Our target is a protein from Sphingomonadales that contains a C-terminal domain of the kind found in the transcription elongation factors GreA and GreB. The site on it is mostly helical, a small hydrophobic patch bordered by many acidic side chains.

Here is the target: MIADAPASLRPAIILADKEADTLLELAIALSDRCPDLCRMLADEVDRAKIVAKSDLPSNVTTIGSIVRFHDEGSGAVRTVEIVYPSQADIALDRVSVMSPIGAGLIGLSEGQSISWPDLQGRYRRLSIQRVTNPSKSDER

And here is the starting design, a 68-residue minibinder: SSNEYSIDEIMDMLHAIMMYLRARIDEYRKDGDDEDNKEIIKEIRKVIRFLFSIYIELAEKKKKKKND

Backbone model:
């Protein structure tokens, strides 16, 4: 019997086609600074479901998404906006997609989770509770 | 230098090849969203990913050799 992958496996992420290409380009550009993260993100892009931007589901984390998630390592629930590196701003909770949190969340849908390493290489589960997509910003 | 390339020169060449292939993706995408172009783009991504794995290995080797 072929069953759906269990929640503990790494389901394929969903990426818009141009974002997939930009993420790979960024992984190449930043590999000197964070080689393990860049390798892992490149692997995620390679196994991703690539769709046209118009076909990207509204509940999928993409650049500009505001994401509420649970970090099982710390036990904390956080809300961040996923941005490209040049737009990162800790004071505004704008997290680079080329950070452990941003890379771990990109392409995941509401309700999905992923086992992803922190800066020390320790794996823990990040679980998406809500995604607010960038097609129309609202107050939250 | 001699007849051989340094690790830095090889990494520069890999980077240039990866960026060239990245640009080819944009060329195929401009022709529309048909399945043939999507498949070609997918294959180009795989080549870039493969070259990137070599690039990363050379970067790590360079760091270890520098420490020796």

The structures we follow are computed, and every verdict on binding is a prediction drawn from those models, with no measurement behind it.

The binder meets the site with two helices. On the first, Met18 and Met19 lie against the target's Ile28, Arg22 forms a salt bridge with its Glu25, and Arg29 pairs with its Asp17 and Asp21. On the second, Arg45 and Arg49 reach the target's Asp21 and Asp43, respectively, while Ile48, Phe52 and Ile56 supply nonpolar contacts. This design is our first running best.

## Mutant 1

R29Y+I48E+R49S scores far below the starting design. The binder gives up Arg29's salt bridges to target Asp17 and Asp21, and Arg49's to Asp43. Meanwhile Ile48, which rests on target Leu24, becomes a carboxylate. The mutant has no reliable modeled placement, so we can only infer that shedding positive charge and adding negative charge suits this acidic surface poorly.

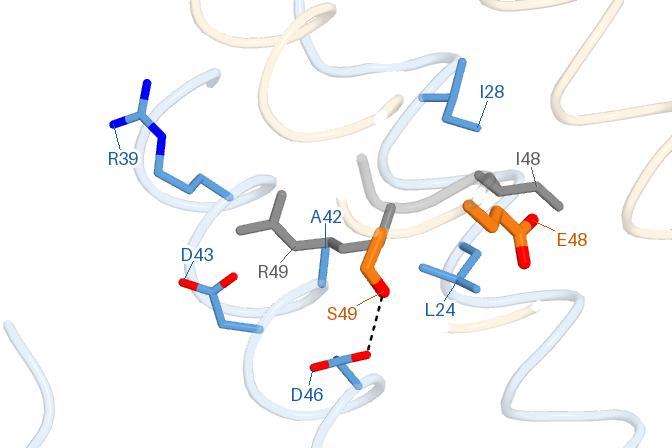
R49S and I48E are shown near target Leu24, Asp43 and Asp46, with old side chains in gray, new ones in orange and target residues in blue. Each close-up shows one of several predicted models, with close polar atoms joined by dashes; the description keeps to bonds found in a majority of the models.

## Mutant 2

M18Q+R45V+F52M is predicted to be very harmful. Binder Met18 touches target Ile28, Arg45 pairs with Asp21, and Phe52 spreads across Ala27, Ile28, Ser31, Cys38 and Ala42. We are disturbing hydrophobic packing and a salt bridge at once, and without a trustworthy complex we cannot say which matters more.

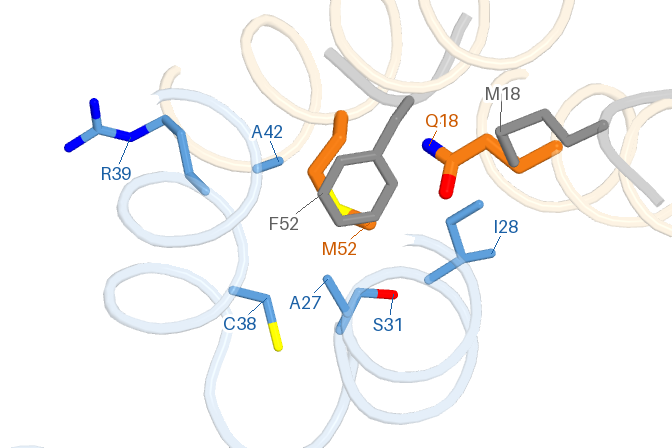
F52M and M18Q appear beside target Ala27, Ile28, Cys38 and Ala42.

## Mutant 3

R29D+E60I scores below the running best. The binder's new Asp29 only grazes target Lys18, and the salt bridges to Asp17 and Asp21 are gone. At the other end, binder Ile60 settles against target Pro35 and Arg39, and binder Glu57 gains a salt bridge to Arg39. But binder Ile25 and Ile48 lose their packing. Plausibly, an acid facing acids loosens one end of the interface more than the new contacts help the other.

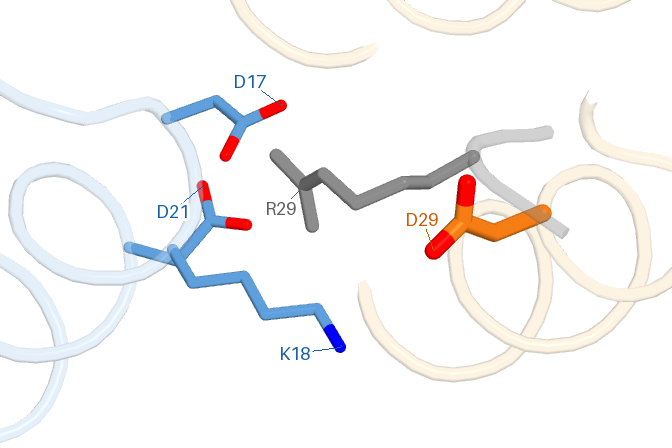
R29D is drawn with target Asp17, Lys18 and Asp21.

## Mutant 4

D36K+R49K is predicted to be helpful, and both changes carry forward. Like the arginine before it, binder Lys49 pairs with target Asp43 and lies against Ala42 and Asp46, and it adds packing against Asp43. Binder position 36 has no lasting contact before or after, although reversing its charge may suit an acidic target from a distance. Either change could be responsible.

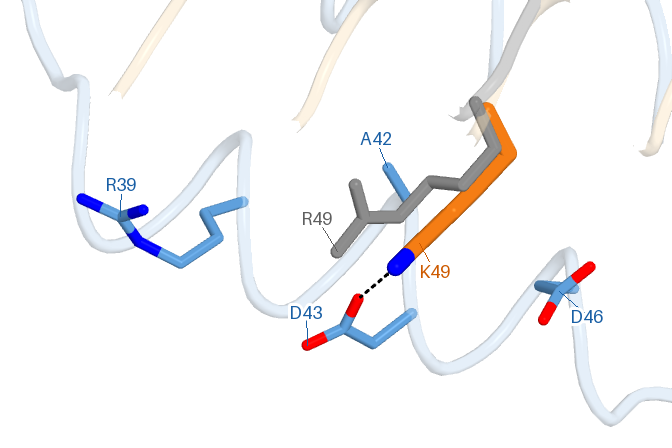
R49K is shown among target Arg39, Ala42, Asp43 and Asp46.

## Mutant 5

R29L+R45K scores far below the new running best. Both binder arginines form salt bridges with target Asp21. Leucine cannot do that, and lysine keeps the charge but has less reach and fewer hydrogen-bonding options. Poorer engagement of Asp21 is a reasonable guess, though the mutant's position on the target is uncertain.

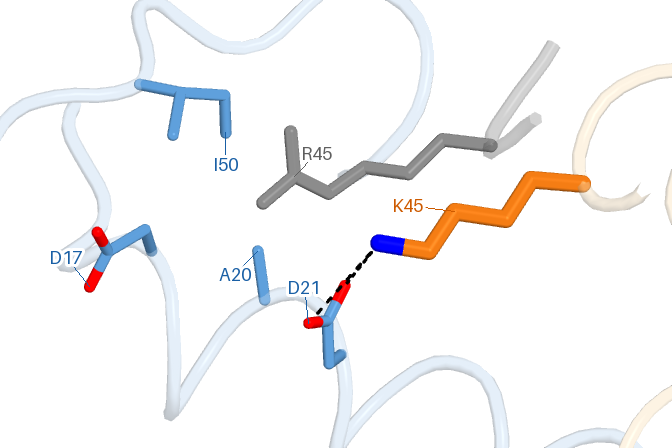
R45K appears with target Asp17, Ala20, Asp21 and Ile50.

## Mutant 6

R29Y+R45P+I48K is predicted to be strongly harmful. Again both salt bridges to target Asp21 go. In addition, proline is likely to disrupt the binder's second helix, and lysine brings a charge to where Ile48 meets target Leu24. No convincing complex emerges to help us separate these effects.

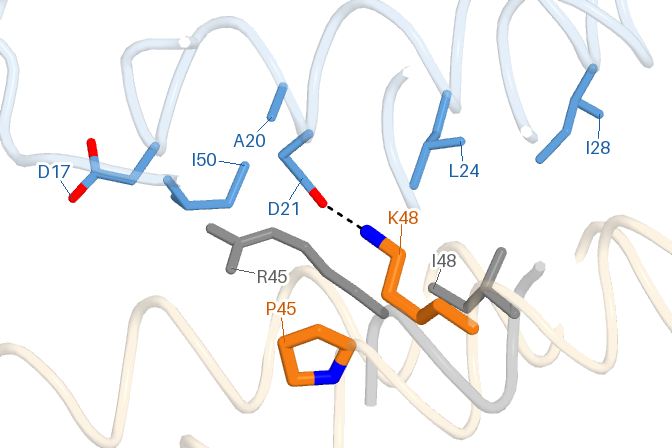
R45P and I48K are drawn near target Asp21, Leu24 and Ile50.

## Mutant 7

With R22K+F52Y, the design scores far below the running best. Both changes look conservative, yet the binder no longer docks reliably. Its Arg22 lies along target Asp21 and pairs with Glu25, a geometry lysine may not reproduce. Tyrosine adds a hydroxyl where Phe52 faces a largely nonpolar part of the target, including Ala27, Cys38 and Ala42.

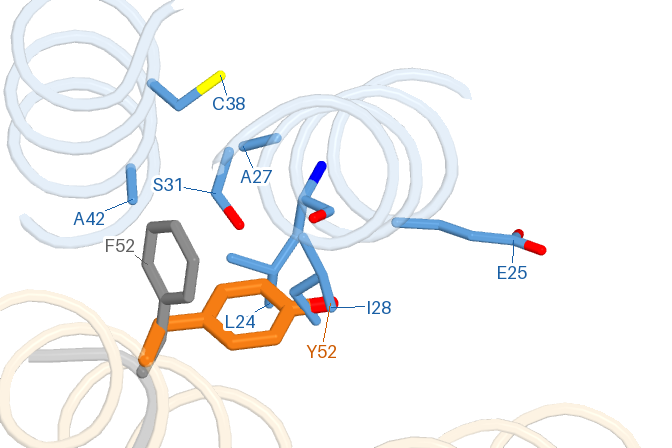
F52Y, laid onto the earlier design's pose, is shown with target Ala27, Ile28, Cys38 and Ala42.

## Mutant 8

M19I+R29H+F52W is predicted to do substantial harm. A branched side chain replaces the binder's flexible Met19 at target Ile28, a mostly neutral histidine replaces an arginine paired with Asp21, and the ring at 52 grows. Tryptophan may be too bulky there, but the modeled complex is too uncertain to show it.

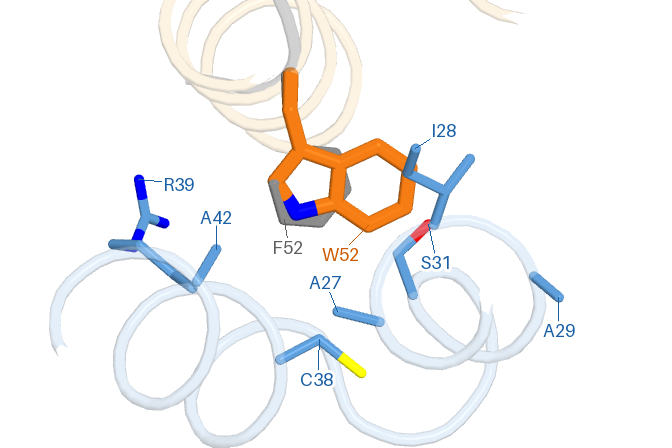
F52W is overlaid on the earlier design's pose beside target Ala27, Ile28, Ser31 and Cys38.

## Mutant 9

R45H+K49Y+F52Y scores far below the running best. The binder's second helix loses the charges that pair with target Asp21 and Asp43, and position 52 again acquires a hydroxyl. We have no dependable view of the new contacts, and the lost salt bridges could explain the result as readily as the tyrosine at 52.

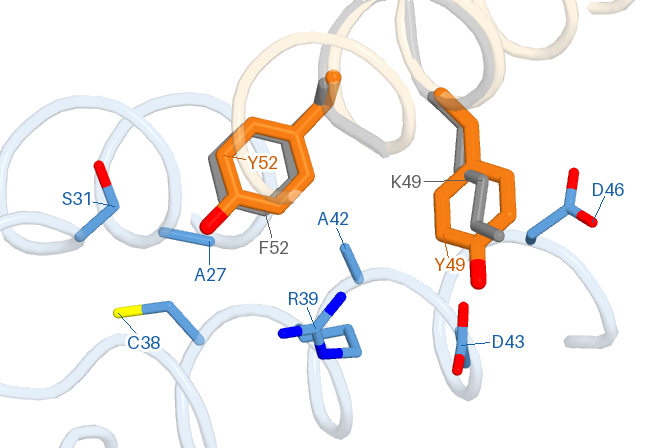
F52Y and K49Y are placed on the earlier design's pose near target Cys38, Ala42, Asp43 and Asp46.

## Mutant 10

R45K+E57F is predicted to be very harmful. Binder Glu57 has no persistent target contact, whereas Arg45 pairs with target Asp21 and leans on Ile50. This is the second mutant with Lys45 that cannot be placed with confidence, which suggests that charge alone is not enough there. Still, the new phenylalanine may carry its own cost.

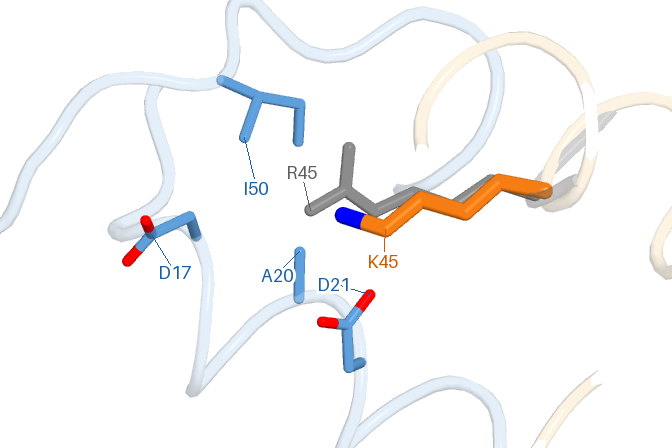
R45K is superimposed on the earlier design's pose with target Asp17, Asp21 and Ile50.

## Mutant 11

Next, I25V+R29G scores far below the running best. Both binder positions contact target Asp21, Ile25 by packing and Arg29 through a salt bridge. Valine shortens one side chain, while glycine removes the other and may weaken the helix. The docking is unresolved, but we can suspect that too little remains to hold this end.

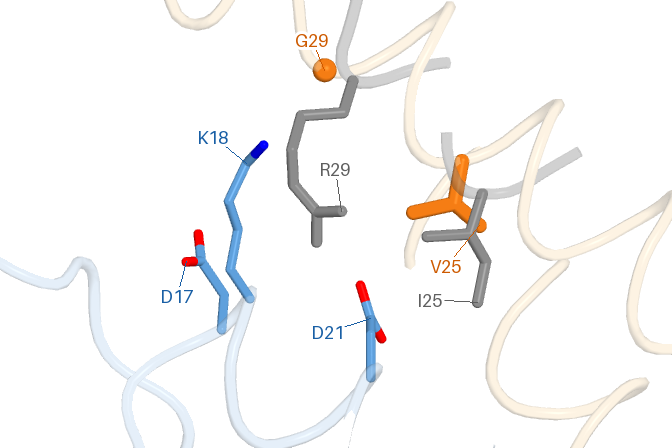
R29G and I25V appear beside target Asp17, Lys18 and Asp21.

## Mutant 12

I17T+I56L scores above the running best and takes its place. Binder position 17 makes no steady contact in either form. Ile56 touches target Pro35 and Arg39, while Leu56 keeps only Arg39, so the local contacts do not explain the gain. Elsewhere, binder Arg29 recovers a salt bridge to target Asp17, and binder Glu60 is no longer close to the like-charged target Asp36. A small shift in the binder's seating may be what helps.

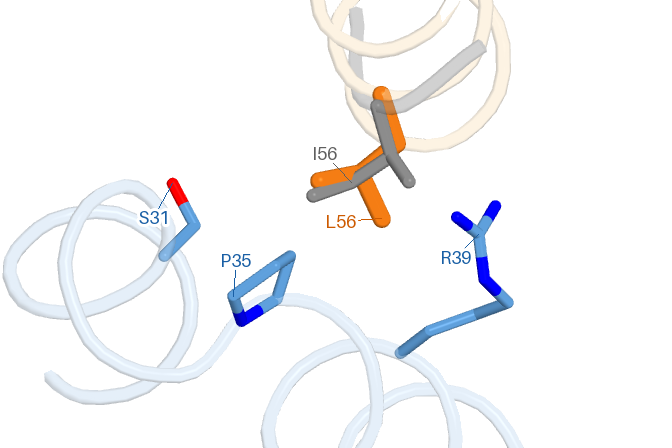
I56L is drawn with target Ser31, Pro35 and Arg39.

## Mutant 13

K49R+F52K is predicted to be severely harmful. Arginine at binder position 49 simply restores the starting residue, which also pairs with target Asp43. Suspicion therefore falls mainly on Lys52, which would put a charge against target Ala27, Ile28 and Cys38. That remains an inference, since the model finds no convincing arrangement.

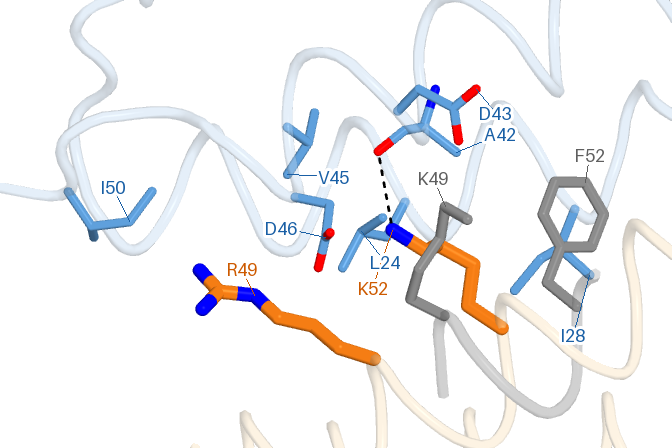
F52K and K49R are shown near target Leu24, Ile28, Ala42 and Asp43.

## Mutant 14

R22H+I25V+E60Q scores far below the running best. Binder His22 still lies against target Asp21 and Glu25, and also touches Leu24, but it lacks arginine's salt bridge to Glu25 and hydrogen bond to the Asp21 backbone. Val25 scarcely reaches Asp21, and Gln60 loses a marginal contact with target Arg39. Although binder Lys49 gains a salt bridge to target Asp46, the losses on the first helix probably dominate.

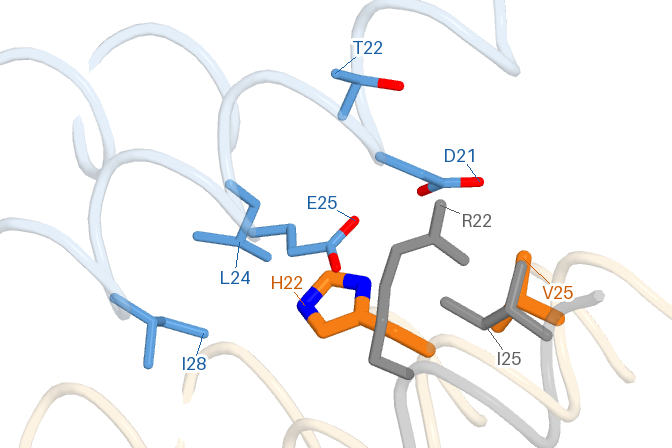
R22H and I25V appear with target Asp21, Leu24 and Glu25.

## Mutant 15

R22H+Y55H is also predicted to be very harmful. Binder Tyr55 only brushes target Ser31 and Asp32, so the more obvious loss is again Arg22's hold on Glu25 and the Asp21 backbone. This time we have no reliable structure in which to check that.

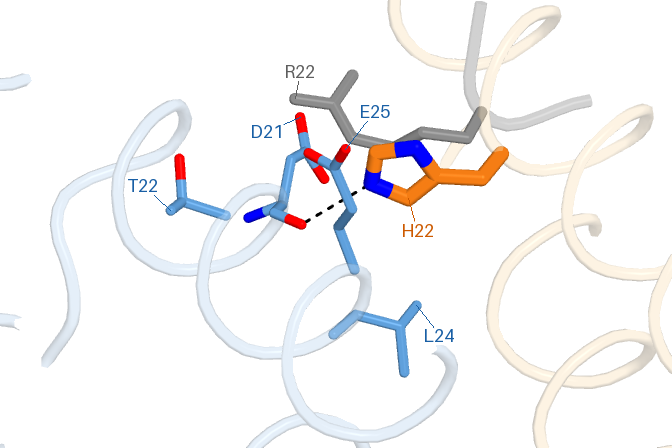
R22H is drawn beside target Asp21, Thr22, Leu24 and Glu25.

## Mutant 16

A23G+L56F+D68Q scores far below the running best. Binder Phe56 actually touches more than leucine does, adding target Ser31, Pro35 and Cys38, and binder His15 and Tyr55 gain hydrogen bonds. However, Arg29 loses target Asp17, Lys49 loses Ala42, and Phe52 loses Ser31. Binder positions 23 and 68 have no steady contacts. The ring may displace the binder, or glycine may destabilize the first helix; either way, new contacts need not mean a better prediction.

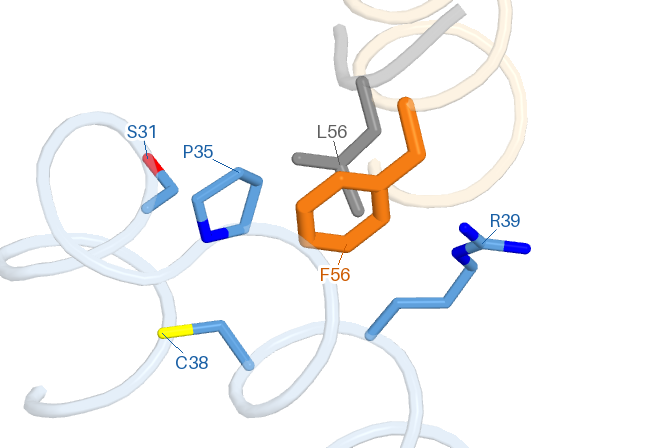
L56F is shown among target Ser31, Pro35, Cys38 and Arg39.

## Mutant 17

R22K+R29Y is predicted to be strongly harmful. Binder Lys22 still touches target Asp21 but, despite its charge, makes neither the Glu25 salt bridge nor the backbone hydrogen bond. Tyr29 exchanges arginine's salt bridges for hydrogen bonds to target Asp21 and the Asp17 backbone. Position 29 thus gets something in return, which makes position 22 the likelier source of the damage.

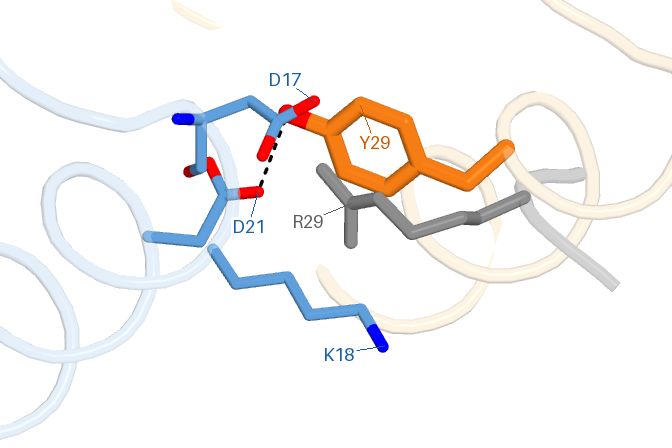
R29Y appears with target Asp17, Lys18 and Asp21.

## Mutant 18

With R22K+Y55W, the design again scores far below the running best. Tryptophan adds bulk at the edge of the site, near target Ser31 and Asp32, and the binder's placement becomes uncertain. We cannot separate the changes, but replacing binder Arg22 has now gone badly alongside several different partners.

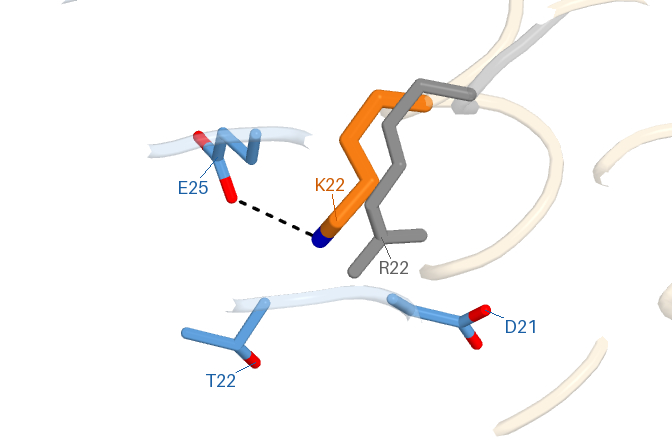
R22K is drawn near target Asp21, Thr22 and Glu25.

## Mutant 19

R29Y+K49H+F52L is predicted to be helpful and becomes the running best. Binder Tyr29 lies against target Lys18 and hydrogen-bonds to Asp21. His49 hydrogen-bonds to target Asp43 while staying against Ala42 and Asp46. At both positions, then, a hydrogen bond stands in for charge pairing.

Leu52 touches only target Ala27, but the packing around it rearranges: binder Ile48 moves from target Leu24 to Ile28, Arg45 picks up Leu24, and His15 reaches Ile28. Perhaps the smaller leucine lets the helices settle differently, though no single change can take the credit. Notice that the earlier Tyr29 mutants all replace Arg22 or Ile48 too, and this one keeps both.

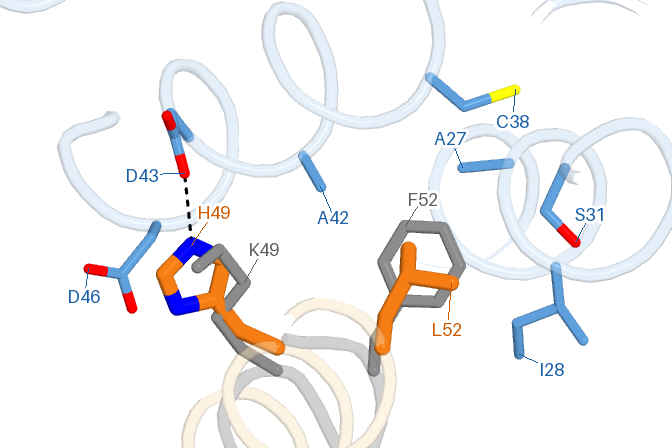
F52L and K49H are shown with target Ala27, Ile28, Ala42, Asp43 and Asp46.

## The design and its lessons

Mutant 19 is the best design overall and scores far above the start. It carries I17T+R29Y+D36K+R49H+F52L+I56L.

Its sequence is: SSNEYSIDEIMDMLHATMMYLRARIDEYYKDGDDEKNKEIIKEIRKVIHFLLSIYLELAEKKKKKKND

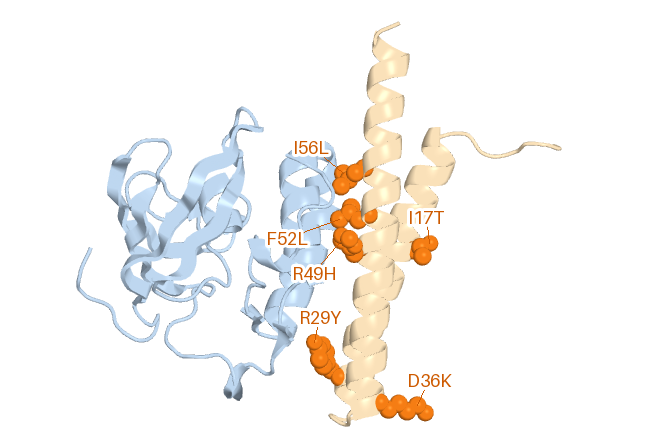
The whole final complex has the target in pale blue, the binder in pale orange and the side chains that differ from the start as orange spheres.

So what does this target want? Every mutant combines changes, so our lessons rest on patterns. Most consistently, the predictions favor arginine at binder positions 22 and 45. Arg22 engages target Glu25 and the Asp21 backbone, while Arg45 pairs with the Asp21 side chain and lies against Leu24 and Ile50. Every mutant replacing either one, even with lysine, scores far below the running best. Binder Ile25 also rests on Asp21, and both mutants that shorten it fare poorly.

At binder positions 29 and 49, the predictions favor side chains able to bond with target Asp21 and Asp43, and a charge is optional. Arginine or tyrosine serves at 29, and arginine, lysine or histidine at 49.

Over the target's Ala27 and Ile28, they favor nonpolar side chains of moderate size: the binder's Met18, Met19, Ile48 and Leu52, with Leu56 farther along at target Pro35 and Arg39. The things to avoid, judging by these predictions, are a charge at binder position 48 or 52, larger aromatics at 52 or 56, an acid at 29, and glycine or proline within the binding helices.